Researcher: The site to be covered is a largely oily surface of helices and loops, dotted with charges. How can a small protein bury it without stranding polar groups away from water? The target is a DUF4157 domain-containing protein from Oscillatoriales, and the binder is a 65-residue minibinder.

Target sequence: MLISRKVNLIGACLGFVTVGFGAFSNPMINPESHTCPDVQTIGGQICRGRVPKEMPEEAWGQFGAVAYQAAAEVMRGNNAEPQALTETQKEYLRPHFGDLVDRVEVVYNATLMEDWVAASFKINVGESNAQVYGNTIYIKKEMKEKDFEQLVLLSHELIHCQQHERLGSLGNFGYHYFKEYKKAGETYRNNQMEVEAFDFEKEFAEWLSKKMPGSYRPR

Starting binder: MVEFEQISDDEFVLAYYDKDDGKIYYYIWNKNGKLLSVNGEDATEEDKKKFKAVLVLFIVELFKN

Predicted structure:
């Protein structure tokens, strides 16, 4: 799952800017070097500056099914072999996740999707701390098996692993995630799959603070 | 930089402006993930590779501030 970063509510609402044509609208102002496709085709209309229509939830789901699988392939191909959770990490996580802790794997010091995009397309991108695809969790930082924040981060990602197992495939997960994303007004924090993970993360952090007195840092 | 739209019940377009070559790439694909054409021509293996990269770029752009 895409656990990238906090999205500013205003920025999330302006997610329409991401799908807007403003940035593309006039690459075609040099007609001598470029010929637009037939005006009756959608490609020809976009080439001539047509603003795309609002896409329904089903279209976002179909996109998500395809795009999420592509992202998973990129992440696997550009990172080291994953490793199992340590026994120490499992000790903290197993009371909440049962045998799932034995089925997940983690890559530390990971190149995350936005890092790969920044290098590949030479653009500015945001940051995230972790991303998950199927039962493989990618964490930007090095392993710190007793670190409060990293254990809480893992708990969030394990909720997404549960969601993945319930949904049955990367494609189904991507479909549901992006359908919920659109349903939430194209807002990361209001996506119900993320709400579930953030709600649990809060509960886990509370529980963990009692196991690790002095590590708790309220935000 | 990247836009997508549904063309029909089963087909979509992803429009990508590549600033390195100054071209707009119009990827037509279907709901099963098959890339059908690029700029009106049959998709090559190199087109499939670039299409995957542009899909990932679009996800990243969706979550950018």
């Amino acid at each position: 799952m895409l656990i990238s970063r906090k999205v500013n509510l205003i920025g999330a609402c302006l997610g329409f800017v991401t799908v807007g044509f403003g940035a593309f609208s006039n690459p075609m102002i040099n007609p001598e070097s470029h010929t637009c496709p037939d005006v009756q085709t959608i490609g020809g209309q976009i080439c001539r500056g047509r603003v795309p229509k609002e896409m329904p939830e089903e279209a976002w789901g179909q996109f998500g099914a395809v795009a999420y699988q592509a992202a998973a392939e990129v992440m696997r191909g550009n990172n080291a072999e994953p490793q199992a959770l340590t026994e120490t990490q499992k000790e903290y996580l197993r009371p909440h996740f049962g045998d799932l802790v034995d089925r997940v794997e983690v890559v530390y010091n990971a190149t995350l999707m936005e890092d790969w995009v920044a290098a590949s397309f030479k653009i500015n991108v945001g940051e995230s701390n972790a991303q998950v695809y199927g039962n493989t969790i990618y964490i930007k930082k090095e392993m710190k098996e007793k670190d409060f924040e990293q254990l809480v981060l893992l708990s969030h990602e394990l909720i997404h692993c549960q969601q993945h197992e319930r949904l049955g495939s990367l494609g189904n997960f991507g479909y549901h995630y992006f359908k919920e994303y659109k349903k939430a007004g194209e807002t990361y924090r209001n996506n119900q799959m993320e709400v579930e993970a953030f709600d649990f993360e809060k509960e886990f952090a509370e529980w963990l603070s009692k196991k690790m007195p002095g590590s708790y840092r309220p935000r | 930089m990247v836009e997508f739209e549904q063309i029909s019940d089963d087909e979509f377009v992803l429009a990508y402006y590549d600033k390195d070559d100054g071209k707009i790439y119009y990827y037509i694909w279907n709901k099963n993930g098959k890339l059908l054409s690029v700029n009106g021509e049959d998709a090559t293996e190199e087109d499939k590779k670039k299409f995957k990269a542009v899909l990932v770029l679009f996800i990243v752009e969706l979550f950018k501030n």

Modeller: The binder meets that surface with three strands and a helix. Every structure and effect on binding here is a model's prediction, untested by experiment.

Researcher: The first round is K31Y+A53F. The binder's loop residue K31 touches the target's Q62, and A53, in the helix, meets its W116 and F121.

Modeller: The pair scores far below the start, and no reliable pose emerges. Phenylalanine may overcrowd a space suited to alanine, but either replacement could be responsible.

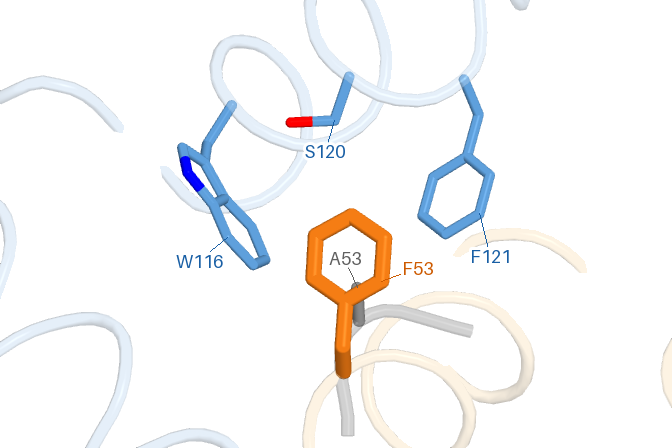
A53F beside the target's W116, S120 and F121, with the old side chain gray, the new one orange and target residues blue. Only one of the repeated predictions is pictured each time, with dashes for its possible hydrogen bonds; the text counts only contacts that most of the models share.

Researcher: What about K52E? This helix lysine rests on the target's A70 and forms a salt bridge with its E73.

Modeller: Predicted affinity falls, and the binder's placement becomes uncertain. Reversing the charge probably turns attraction to the target's E73 into repulsion.

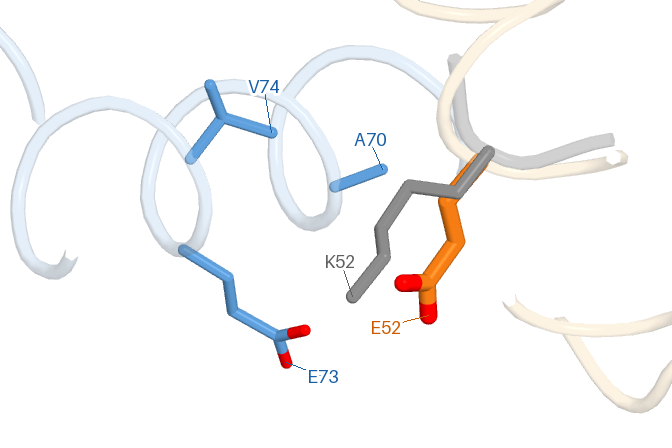
K52E with the target's A70, E73 and V74.

Researcher: Take V2F+Q6I. The binder's V2, in a loop, has no steady partner, while Q6, on the first strand, lies against the target's M55 and A59.

Modeller: Together they are predicted to be very harmful. With no trustworthy pose, there are no new contacts to explain why.

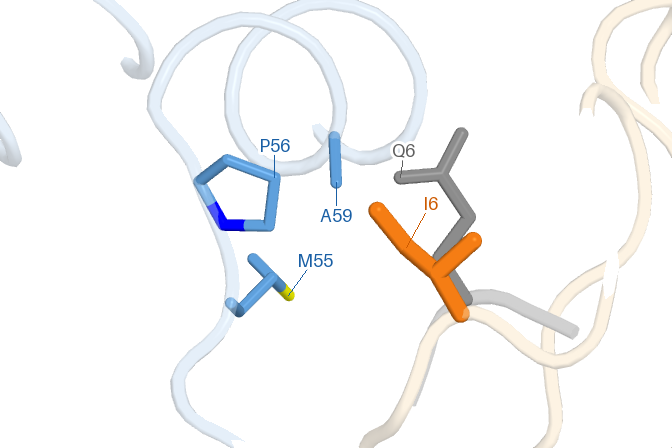
Q6I with the target's M55, P56 and A59.

Researcher: And L57Y, where the binder's helix leans on the target's F121?

Modeller: It is predicted to be harmless, scoring about level with the start. Tyrosine keeps the target's F121 and adds its V117 and I123. There seems to be room for a ring but no reward, so leucine stays.

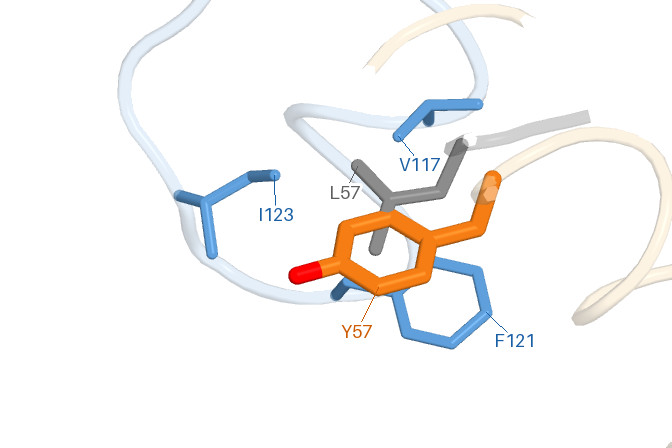
L57Y with the target's V117, F121 and I123.

Researcher: How does E5A+F63L fare? On the first strand, E5 forms a salt bridge with the target's R50 and touches its P52 and M55. The binder's helix residue F63 meets the target's F178, Y181 and Y188.

Modeller: This scores above the start and becomes the running best. The pose shifts, alanine only brushes the target's P52 and M55, and leucine settles against its Y177 and Y181. The binder's V13 also gains the target's I46. Leucine may fit that aromatic patch more easily, though neither replacement can take sole credit.

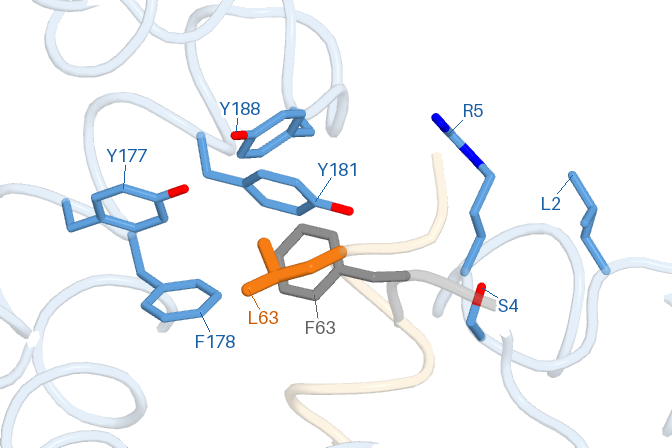
F63L with target residues including Y177, F178, Y181 and Y188.

Researcher: On that background, consider I7Y+E61D. The binder's I7, on the first strand, touches the target's I42; E61, in the helix, has no lasting contact.

Modeller: Predicted affinity falls sharply. Tyrosine adds the target's T41 and aspartate finds no partner, while the binder moves and its L55 loses the target's A67. Aspartate favors helices less than glutamate does, which may contribute.

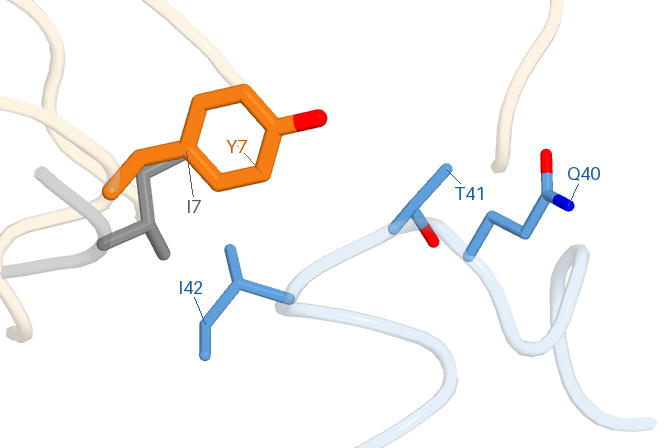
I7Y with the target's Q40, T41 and I42.

Researcher: What of N65Y? The binder's terminal asparagine just grazes the target's Y181, E186, T187 and Y188.

Modeller: It scores below the running best. Tyrosine finds no steady partner, and in the shifted pose the binder's strands lose contacts with the target's I46, C47 and W60. The ring apparently disturbs the fit without being buried itself.

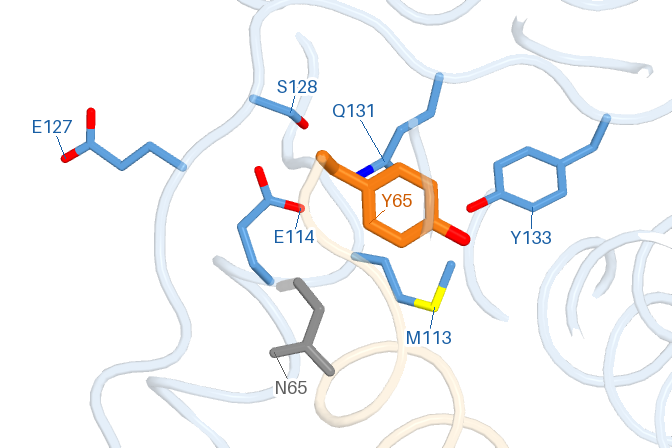
N65Y near the target's E114, E127 and S128, with the old binder laid onto the new pose.

Researcher: Then E3L, at a first-strand position with no consistent target contact?

Modeller: The replacement is predicted to be severely harmful, leaving no dependable pose. The contacts do not explain it, but a residue without a partner is evidently not always free to change.

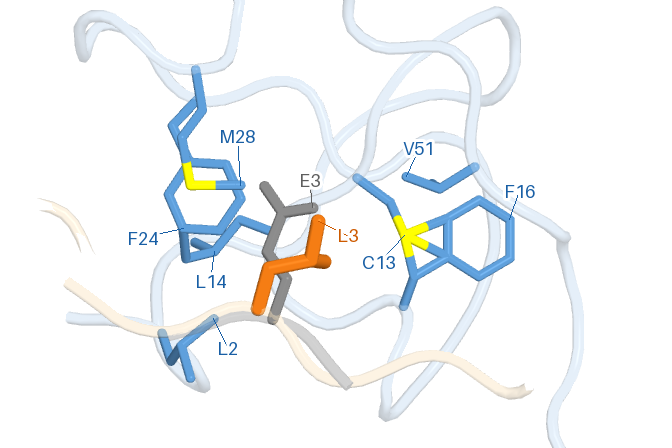
E3L with target residues including F16, F24 and M28.

Researcher: What does K64F do? This lysine, at the end of the binder's helix, only skims the target's N124 and V125.

Modeller: Predicted affinity rises greatly, making this the running best. Phenylalanine lies against the target's E114 and its loop from V125 to S128. As the pose adjusts, the binder's L57 gains the target's I123, and its I59 gains the target's F63. A flat ring can cover backbone and the carbon parts of polar side chains, probably burying surface that lysine leaves open.

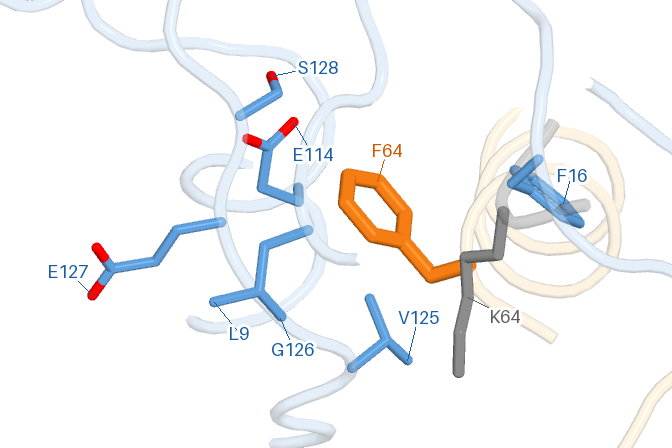
K64F with target residues including E114, V125, G126, E127 and S128.

Researcher: Now E3D+Y26L. The binder's E3 still lacks a steady partner, and Y26, on the third strand, covers the target's P37, G43 and I46.

Modeller: The result scores below the running best. The pose moves and aspartate reaches the target's F16, but leucine retains only its G43. Losing tyrosine's broad cover is a plausible cause, though the effects cannot be separated.

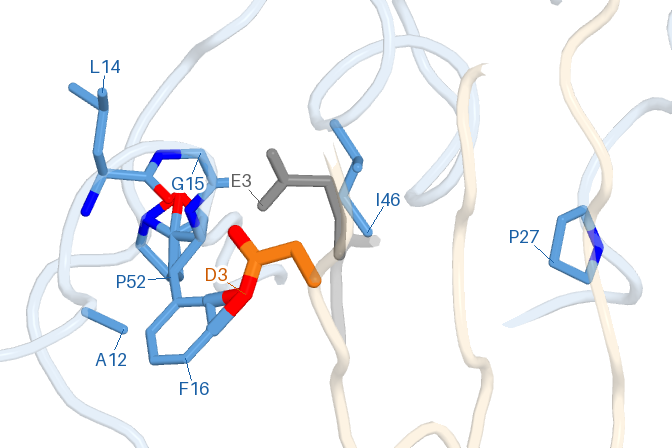
E3D with target residues including L14, G15 and F16.

Researcher: How about V2A+E61D? The binder's V2 has no regular contact, and E61 now lightly touches the target's I123.

Modeller: Predicted affinity drops steeply. Alanine stays unpartnered and aspartate meets the target's F21, while the displaced helix loses contacts with the target's F63, A67 and I123. Both pairs containing E61D fare badly, which casts suspicion on it without isolating it.

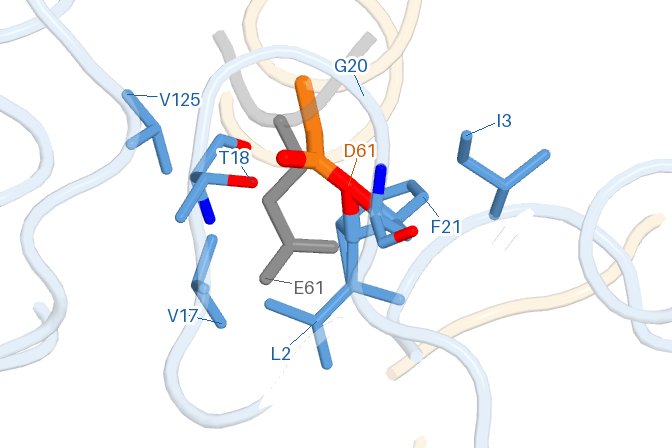
E61D with target residues including G20, F21 and V125.

Researcher: And V2R alone, at that same unpartnered loop position?

Modeller: It is predicted to be harmful. Arginine makes no steady contact either. The pose shifts, with the binder's L57 gaining the target's V117 and its F4 losing the target's A59, but that exchange offers no clear reason.

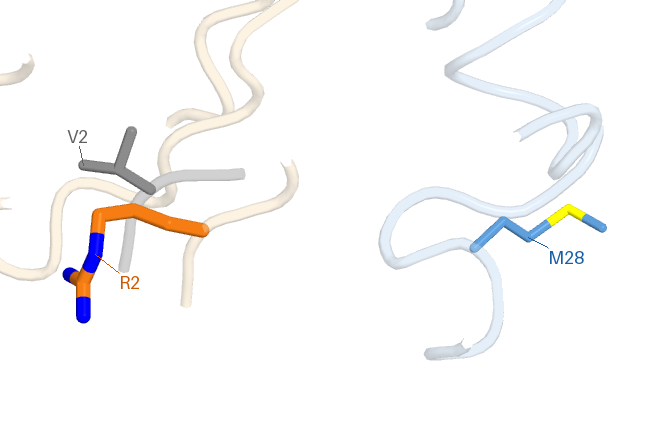
V2R with the target's M28.

Researcher: Consider L55T+N65E. The binder's helix residue L55 sits on the target's F63 and A67, while N65 now has no stable partner.

Modeller: This lands far below the running best in predicted affinity. In a shifted pose, glutamate makes a backbone hydrogen bond to the target's R5, but threonine keeps only its A67. A shorter, polar side chain that suits helices poorly may cost more than that bond returns.

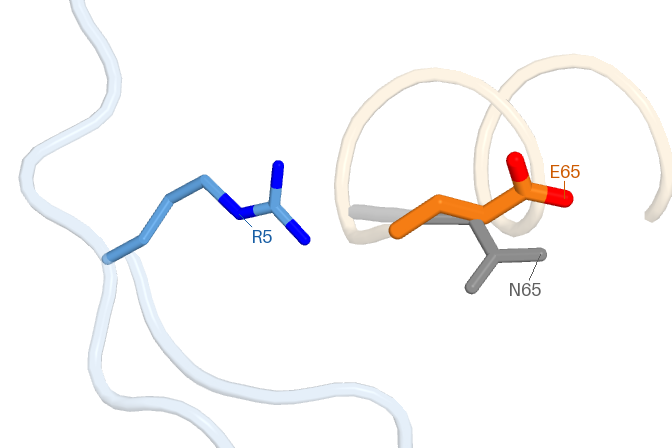
N65E with the target's R5, the old binder laid onto the new pose.

Researcher: What happens with F4L+F58K? The binder's F4, on the first strand, touches the target's M55, A59, W60 and F63. Its helix residue F58 shares the last two.

Modeller: The pair is predicted to be helpful and becomes the running best. Leucine keeps the target's M55 and F63, and lysine also lies against that F63, presumably through its carbon chain. The binder's L55 and I59 also shed some packing, so contacts do not explain the gain. Removing neighboring rings may relieve crowding.

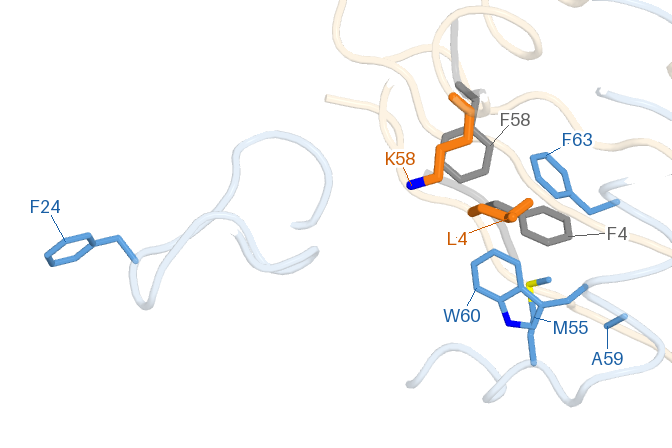
F4L+F58K with the target's F24, M55, A59, W60 and F63.

Researcher: From there, S8E+L63A? The binder's S8, on the first strand, has no steady contact; its L63 nestles among the target's L2, I3, Y177, F178 and Y181.

Modeller: Predicted affinity falls. Glutamate remains unpartnered, and alanine merely grazes the target's Y188. Emptying that hydrophobic patch is the likelier cause, although the replacements come together.

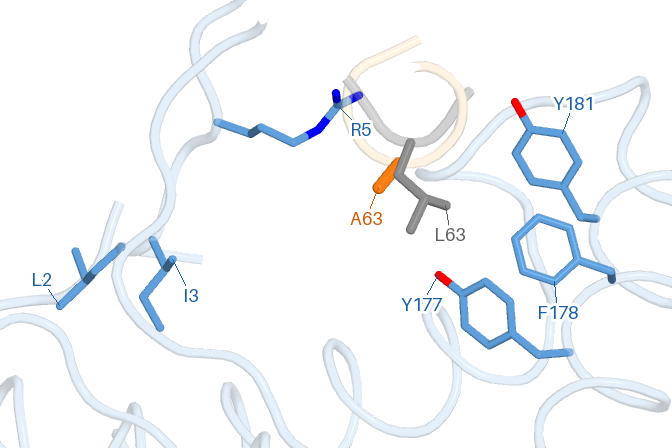
L63A with the target's L2, I3, R5, Y177, F178 and Y181.

Researcher: And Y16E+F64L? The binder's Y16, on the second strand, touches the target's F121. Its F64 spans the target's I3, R5, E114 and V125 to S128, with a backbone hydrogen bond to that R5.

Modeller: This scores far below the running best. Glutamate hardly reaches the target's F121, and leucine keeps only its I3, E114 and G126, losing the hydrogen bond. The binder's V54 and L57 also lose packing around the target's F121 and I123. Either lost ring could account for the fall.

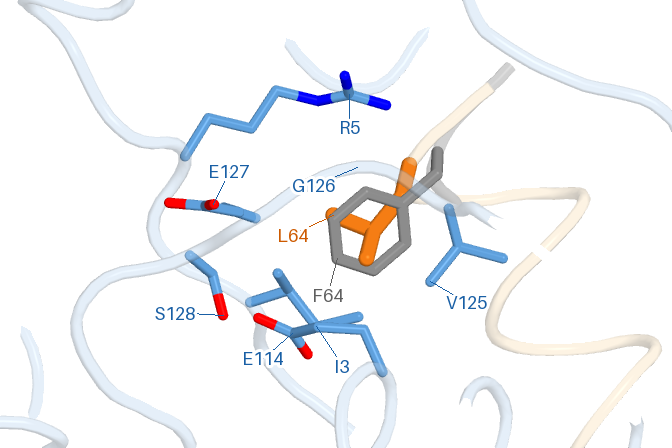
F64L with the target's I3, R5, E114, V125, G126, E127 and S128.

Researcher: Which design comes out best overall?

Modeller: The one carrying F4L+E5A+F58K+F63L+K64F, which scores far above the start and has a confidently predicted interface.

Final binder: MVELAQISDDEFVLAYYDKDDGKIYYYIWNKNGKLLSVNGEDATEEDKKKFKAVLVLKIVELLFN

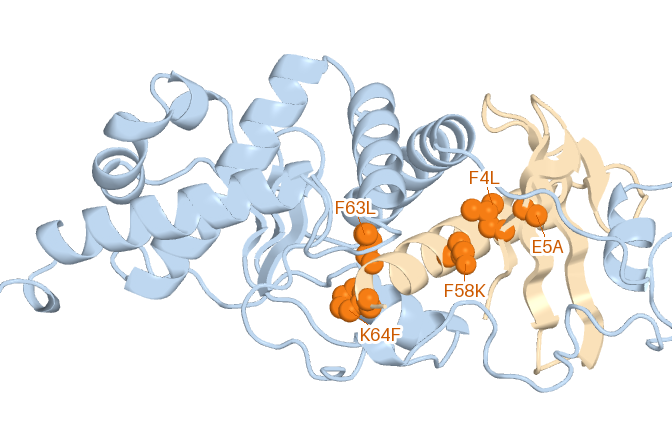
The final complex, with the target pale blue, the binder pale orange and side chains that differ from the start as orange spheres.

Researcher: So what does this target want from a binder?

Modeller: The predictions favor a hydrophobic helix face, with the binder's L55, V56, I59, V60 and L62 covering the surface around the target's F63, M113 and F178. The clearest gain is phenylalanine at binder position 64, against the target's V125 to S128 loop. They also favor a positive charge at 52, facing the target's E73.

Evidence from paired replacements is less certain. It supports leucine at binder position 63 beside the target's Y177 and Y181, a small residue at 53, and tyrosines at 16 and 26 against the target's F121 and I46, respectively. Rings at 4 and 58 appear dispensable, as does the salt bridge from 5.

The predictions argue against an acid at binder position 52, leucine at 3, arginine at 2, tyrosine at 65 and, tentatively, aspartate at 61. Bulk seems to pay where it covers open target surface while keeping the helix and strands seated.